A binder for this site on an IS200/IS605 family transposase faces a mixed chemical problem. The surface combines strand backbone that can make hydrogen bonds, aromatic and aliphatic side chains that can be buried, and positively charged lysines and arginine. One small fold, here a 71-residue minibinder, has to accommodate them all.

Target sequence: MDENSLSHTRWNCKYHIVFIPKYRRKAIYGTIRQDVGQILRQLCLYKNVEIIEAHACIDHIHMLVSIPPKLSVASFMGYLKGKSSLMIYDRHANLKYKHGSRHFWAKGYYVSTVGLNKNTIAKYIREQEDEDKMSDSMTTKEYEDPFKGR

Starting binder: EADVAFVLENLDDVIGFRVFLQITAELRRVRTPEEAEALYRSLQRRYPDARFSRADFDAMAEEELEDAREQ

The two are predicted to dock like this:
Amino acid sequence: MDENSLSHTRWNCKYHIVFIPKYRRKAIYGTIRQDVGQILRQLCLYKNVEIIEAHACIDHIHMLVSIPPKLSVASFMGYLKGKSSLMIYDRHANLKYKHGSRHFWAKGYYVSTVGLNKNTIAKYIREQEDEDKMSDSMTTKEYEDPFKGR
Amino acid sequence: EADVAFVLENLDDVIGFRVFLQITAELRRVRTPEEAEALYRSLQRRYPDARFSRADFDAMAEEELEDAREQ
Repeated sequence: MDENSLSHTRWNCKYHIVFIPKYRRKAIYGTIRQDVGQILRQLCLYKNVEIIEAHACIDHIHMLVSIPPKLSVASFMGYLKGKSSLMIYDRHANLKYKHGSRHFWAKGYYVSTVGLNKNTIAKYIREQEDEDKMSDSMTTKEYEDPFKGR
Repeated sequence: EADVAFVLENLDDVIGFRVFLQITAELRRVRTPEEAEALYRSLQRRYPDARFSRADFDAMAEEELEDAREQ
């Protein structure tokens, strides 16, 4: 009975969220980027938060999510940023040492409710991922393999 | 310590998140409270339709000001 009412209103609980590594470090690349994605996805799954679209850029995270009405955005973000920071540093102990901080993420996040603009925002997030894959040719050449085929 | 939900009222969402990212990029250059004040005023001039609280801005700037004090 109460779940039916909450399920009926979940369309109004969609959010565009953006947050960044502490100091806006360009830290989200390579295996760290893959682990960040896996960790964030798992943490969302645990809280029944649906990821509609997401992209991990080198220096920020874009997420379009549906959050159950019983869970506030503030509670979700505290959980997400707190737990993911610990899990990232557990997997990357050298990164924790290099950063000198117990917090992977900076204080603050962008949030906007998503109503009639859902498809536009989802498309933009997807296109941001495509742009990252099509990074400039000079950067792509350097990243592809200074050591692998040479 | 409480996190900051940065909400930009009266802006299209695509513009809003880009303004947020611009603010975070410029915050990295702030070293003194005077520079934070100048940035806040500059942001209000550049984005007159954007509404965000001074307290939210100051909370986001706190990490940069703490780093500058430790140097």

Nothing here was measured in a lab: the structures are computed, and each effect is judged from how a model rates the predicted interface.

At the start, the binder's N-terminal loop runs along the target strand at Tyr109 to Val111. Helix 1 lies across the target's His16, Val18 and Tyr110, and helix 3 reaches its Lys107 and Tyr23. Each trial mutates the working design, meaning the best so far, and is compared with it.

Trial 1 makes D3N, and predicted binding is weaker. In the binder's loop, Asp3 forms a salt bridge with target Lys81 and a hydrogen bond to the backbone of Gly108. Asparagine still hydrogen-bonds to the lysine, but gives up the charge pairing and the backbone bond. Since the two side chains are similar in shape, the charge probably matters. Asp3 stays.

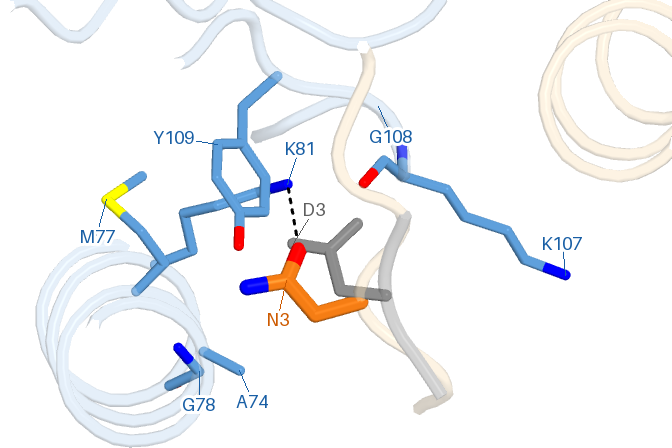
D3N, with the old side chain gray, the new one orange, and target residues including Lys81, Gly108 and Tyr109 blue. The close-ups each come from a single predicted structure, whose polar contacts are dashed; the text follows the consensus of the predictions, so the two can differ.

Trial 2, Q44L, leaves predicted binding about the same. Neither glutamine nor leucine makes steady target contact from this helix 2 position, so the added hydrophobic surface has no partner there. Binder Val14 picks up packing on target Tyr124 without evident benefit, and the mutation is not kept.

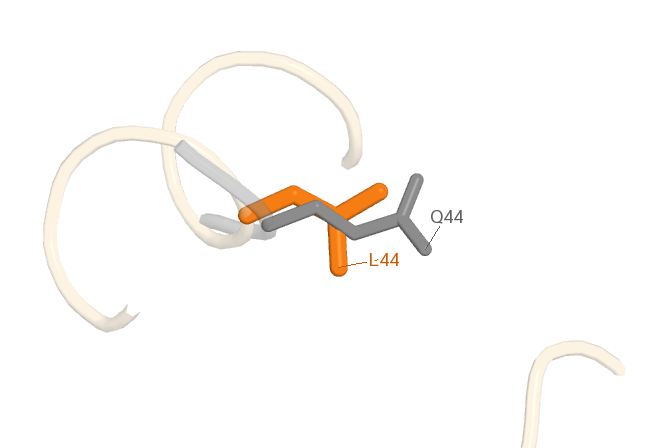
Q44L, with no target residue near enough to draw.

In trial 3, A59D is expected to make little difference. Alanine in helix 3 only grazes target Lys107, and aspartate does likewise. An opposite charge nearby does not guarantee a salt bridge, which needs suitable distance and direction. The working design is unchanged.

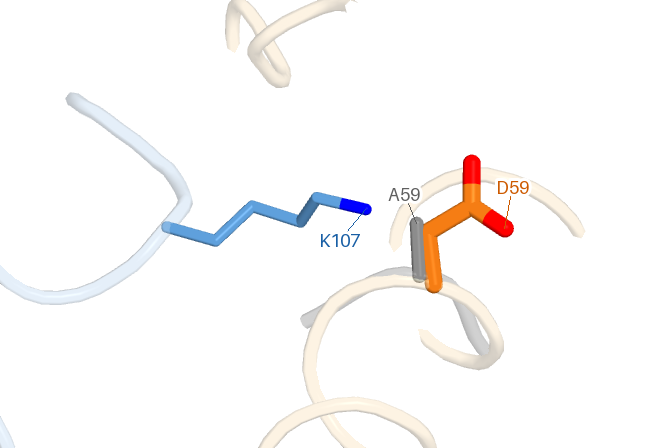
A59D beside target Lys107.

Trial 4 pairs G16F with L21Q, a combination expected to hurt. Both lie in helix 1. Where glycine only brushes target Tyr110, phenylalanine packs against it and against His16, Val18, Val111 and Ser112. However, the binder shifts, and its Asp13 loses hydrogen bonds to target Tyr110 and Ser112. Glutamine also gives up the leucine's packing on target Arg24 and His60. Either mutation could be responsible, and both are dropped.

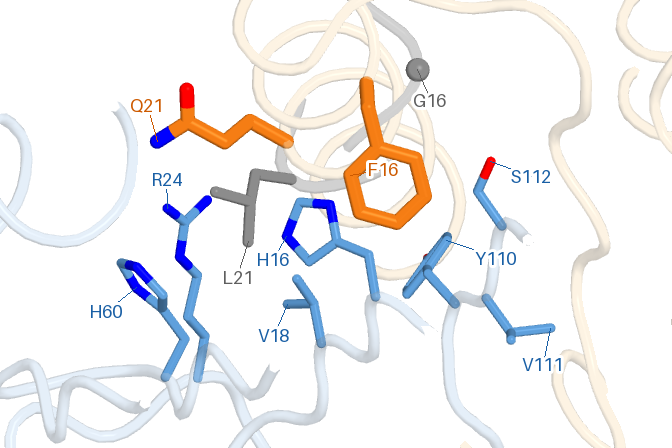
G16F and L21Q among target residues including His16, Arg24, His60 and Tyr110.

With A2R and T24P in trial 5, predicted binding weakens. The loop's new Arg2 hydrogen-bonds to target Ser72 and Ser75, while Pro24 in helix 1 keeps threonine's contact with target Ile20 and adds Ala106. Nearby, binder Leu21 and Arg28 lose their hydrogen bonds to target Arg24 and Tyr23, respectively. Proline lacks the amide hydrogen a helix uses and may distort this stretch, though its effect is not isolated. Neither mutation is kept.

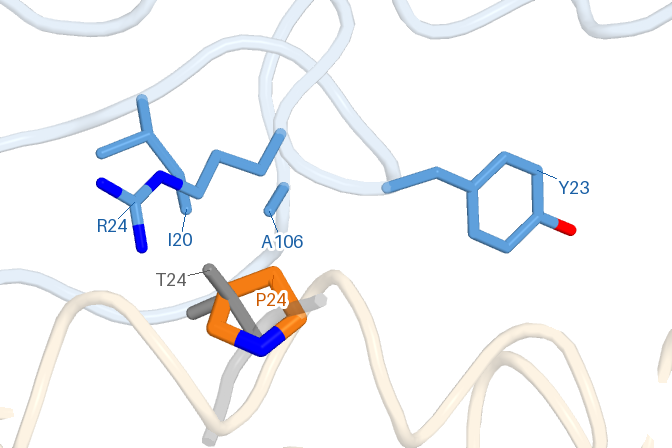
T24P near target Ile20, Tyr23, Arg24 and Ala106, with the old binder laid onto the new pose.

Trial 6 combines G16W and A59Q, and predicted binding is far weaker. The binder can no longer be placed reliably, so there are no new contacts to interpret. Both original residues only skim the target. Position 59 has already tolerated aspartate, which makes crowding by the large tryptophan the likelier cause, though an unproven one. The pair is discarded.

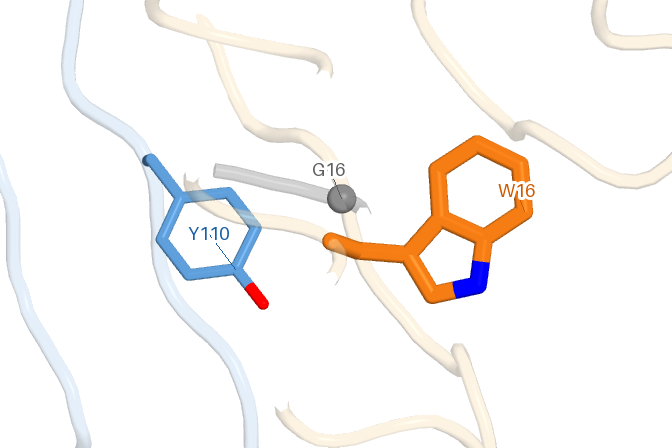
G16W beside target Tyr110.

Trial 7 makes T24N, which is expected to hurt. Asparagine rests against target Ile20 as threonine does, but farther back along helix 1, binder Phe17 and Arg18 lose contact with target Tyr124. A small change in how the helix sits could be involved, as the local contacts do not explain the result. Thr24 remains.

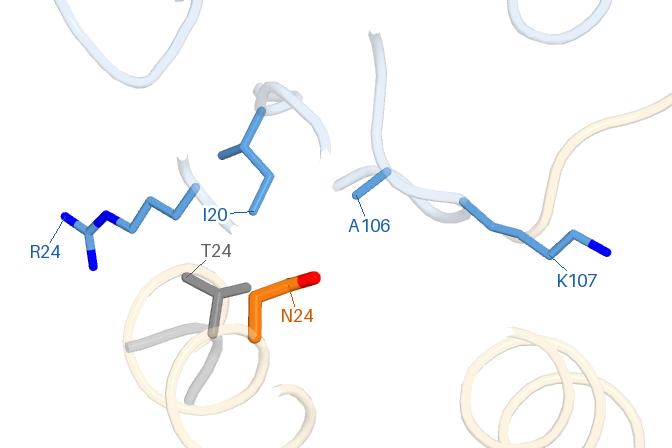
T24N with target Ile20, Arg24, Ala106 and Lys107.

L21M, in trial 8, has no clear effect on predicted binding. Methionine preserves this helix 1 position's packing on target Arg24 and His60, along with its backbone hydrogen bond to Arg24. It also reaches target Ile20, while binder Arg18 loses packing on target Tyr124. Another hydrophobic side chain of similar size seems acceptable, but the working design keeps leucine.

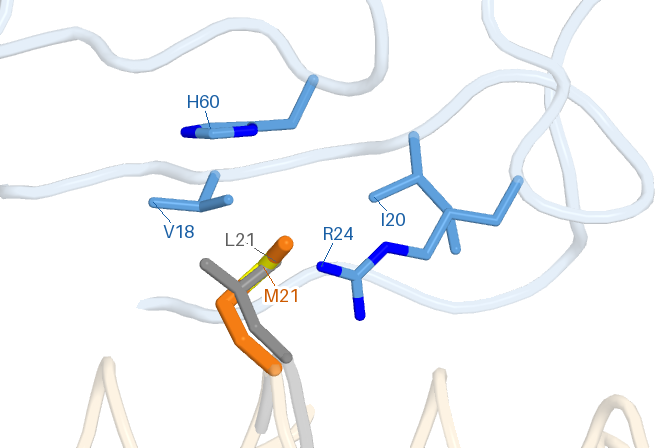
L21M among target Val18, Ile20, Arg24 and His60.

Trial 9 introduces D3R, and the modelled binding is weaker. Arginine makes no steady target contact, so the loop loses aspartate's links to target Lys81, Gly108 and Tyr109. Binder Asp13 also lets go of target His16. A positive side chain is a poor partner for lysine, and together with D3N this suggests a preference for negative charge. The mutation is set aside.

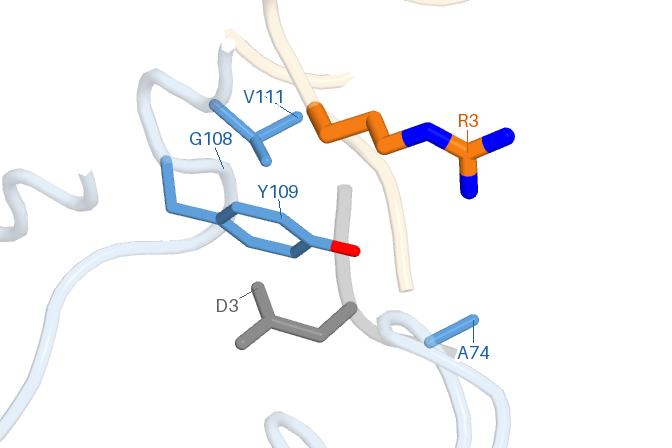
D3R near target Ala74, Gly108, Tyr109 and Val111, with the old binder laid onto the new pose.

In trial 10, V4M and F17L together are expected to hurt badly. Methionine in the loop keeps valine's contacts with target Lys107 and Tyr109. In helix 1, leucine retains the phenylalanine's packing on target Val18, His62 and Tyr110 but misses His16 and Tyr124, which also lose their hydrogen bonds from binder Asp13 and Arg18. Thinner coverage of this patch is a plausible cause, although a cost from methionine cannot be excluded. Neither is carried forward.

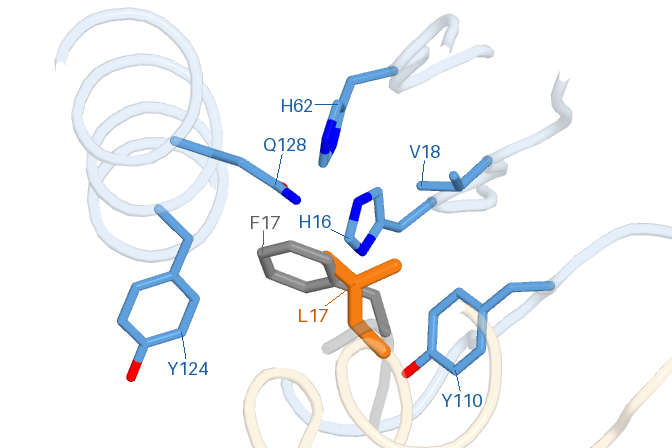
F17L among target residues including His16, Val18, His62, Tyr110 and Tyr124.

Trial 11 makes L43I, and predicted binding is stronger. Neither side chain has steady target contact from this position in helix 2. Elsewhere, binder Ala25 gains packing on target Arg24, while Phe17 slips off target Val18. Isoleucine branches closer to the backbone and may adjust how the binder's helices fit together, but the contacts offer no direct explanation. L43I enters the working design.

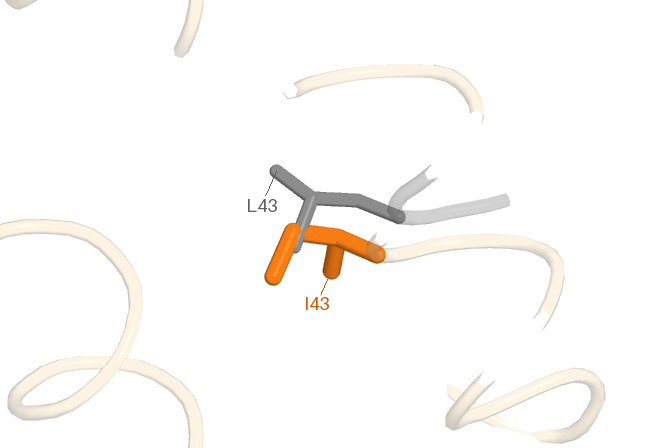
L43I, with no target residue close enough to be shown.

Trial 12 brings E1D and V4L, which weaken predicted binding. The loop's first residue goes from no steady contact to grazing target Gly78 and Tyr79, and Leu4 keeps valine's contacts with target Lys107 and Tyr109. The loop gains contacts with target Ala74 and Met77, but binder Ala25 leaves target Arg24, and Met60 leaves target Gly108. The loop may be settling at the helices' expense. Both mutations are dropped.

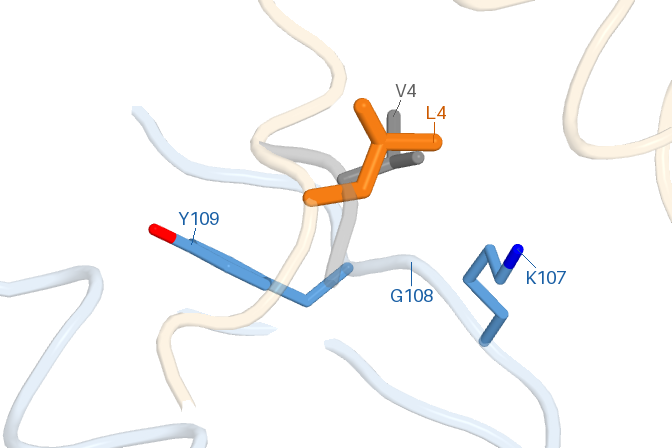
V4L beside target Lys107, Gly108 and Tyr109.

After E63Y in trial 13, predicted binding is much weaker. Glutamate in helix 3 lies against target Lys22 and Lys107 and hydrogen-bonds to the backbone of the latter. Tyrosine keeps the packing and adds target Ala106, but loses the hydrogen bond and the negative charge. Between these lysines, extra aromatic surface is apparently a poor substitute for a carboxylate. Glu63 stays.

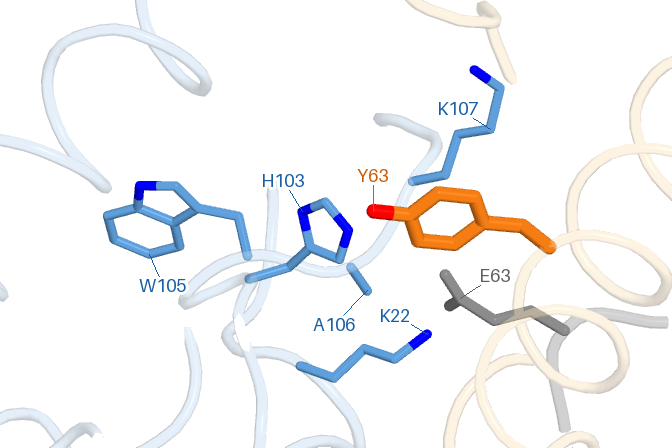
E63Y with target residues including Lys22, Ala106 and Lys107.

Trial 14, F6I, is expected to hurt a great deal. The backbone of binder Phe6 hydrogen-bonds to the backbones of target Tyr109 and Val111, much as one strand pairs with another. With isoleucine, the Val111 bond disappears. A side chain can influence where its own backbone lies, and phenylalanine may help hold this loop in line with the strand. It is retained.

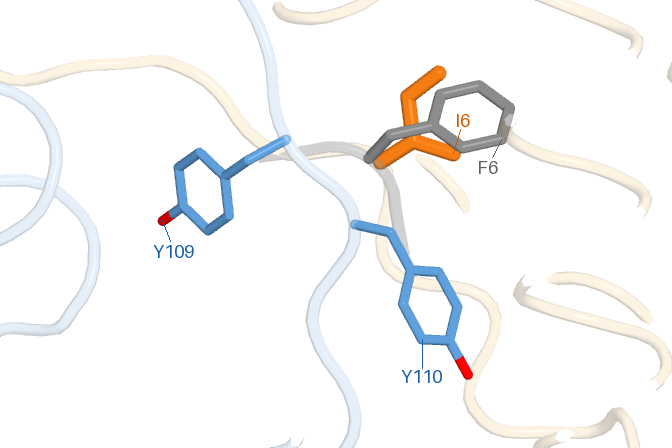
F6I beside target Tyr109 and Tyr110.

Trial 15 joins D3P with R18L, and the computed binding is far weaker. Proline in the loop packs against target Met77, Gly78 and Tyr109, but lacks aspartate's salt bridge to Lys81 and hydrogen bond to Gly108. In helix 1, arginine both packs against target Tyr124 and hydrogen-bonds to it, whereas leucine finds no steady partner. Both losses may contribute, in unknown shares, and neither mutation is kept.

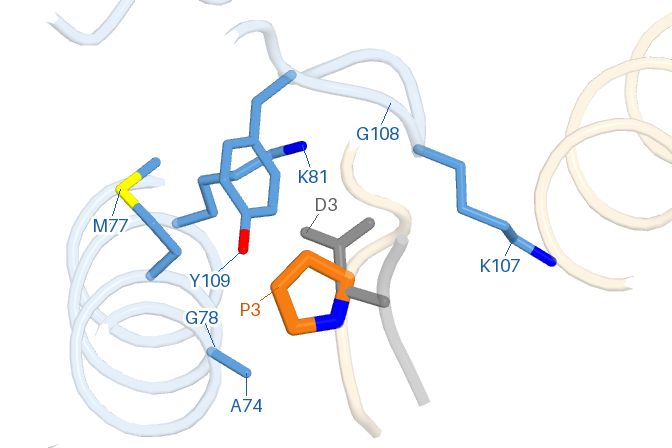
D3P among target residues including Met77, Gly78, Lys81 and Tyr109.

Trial 16 pairs D13E with G16Q, and together they are expected to help. In helix 1, Asp13 hydrogen-bonds to target His16, Tyr110 and Ser112. The longer glutamate keeps the His16 bond and packs against His16, Ser112 and Ile121. Meanwhile, binder Gln16 supplies a hydrogen bond and packing to target Tyr110, which glycine hardly reaches. The two appear to share out this polar patch, though neither can be credited alone. Both join the working design.

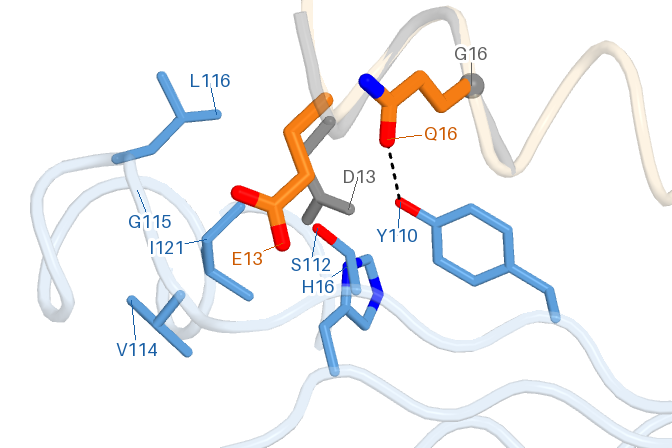
D13E and G16Q with target residues including His16, Tyr110, Ser112 and Ile121.

Trial 17 makes F17I, and predicted binding is essentially unchanged. Isoleucine in helix 1 loses target His62 but keeps His16, Val18, Tyr110 and Tyr124, so an aromatic ring seems unnecessary here. Leucine in trial 10 misses His16 and Tyr124, hinting that those contacts matter, although that trial has a second mutation and a different background. The working design keeps Phe17.

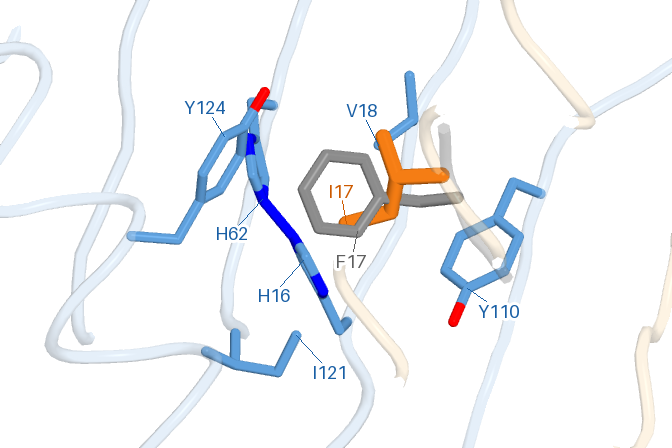
F17I among target residues including His16, Val18, His62, Tyr110 and Tyr124.

The best design overall carries L43I, D13E and G16Q. Its predicted binding is far stronger than that of the starting binder, and its interface is modelled with confidence.

Final binder: EADVAFVLENLDEVIQFRVFLQITAELRRVRTPEEAEALYRSIQRRYPDARFSRADFDAMAEEELEDAREQ

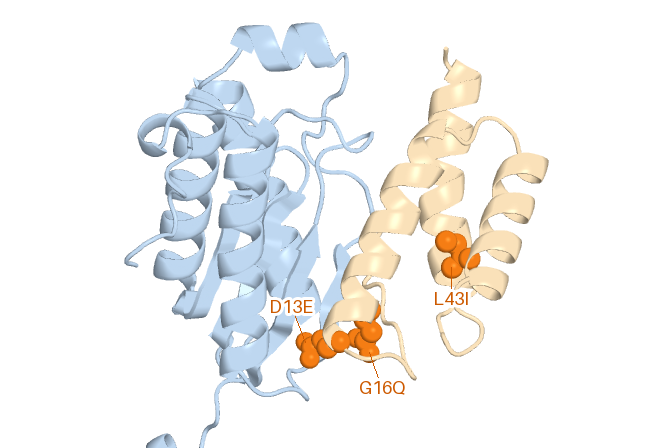
The whole final complex, with the target pale blue, the binder pale orange, and side chains that differ from the start as orange spheres.

For this target, the predictions favor a loop paired with the target strand and a hydrophobic helix face bordered by polar residues. In the binder's loop, that means a negative Asp3 facing target Lys81, with Val4 and Phe6 maintaining backbone bonds along target Tyr109 to Val111. On helix 1, they favor a hydrophobic side chain at position 17 that reaches both target His16 and Tyr124, and leucine or methionine at position 21. Around these, binder Glu13 and Gln16 together serve target His16 and Tyr110, while Arg18 engages target Tyr124. Helix 3 does better with glutamate than tyrosine at position 63, beside the target's lysines, and isoleucine is preferred to leucine at position 43 despite having no steady target contact.

The predictions argue against removing the binder's negative charges at positions 3 and 63, loosening its strand pairing, or replacing Thr24 with asparagine. On the less certain evidence of paired mutations, they also disfavor large aromatics at position 16, glutamine at position 21 and proline within helix 1. New contacts alone are a poor guide, since several designs gain them while losing established ones and are predicted to bind more weakly.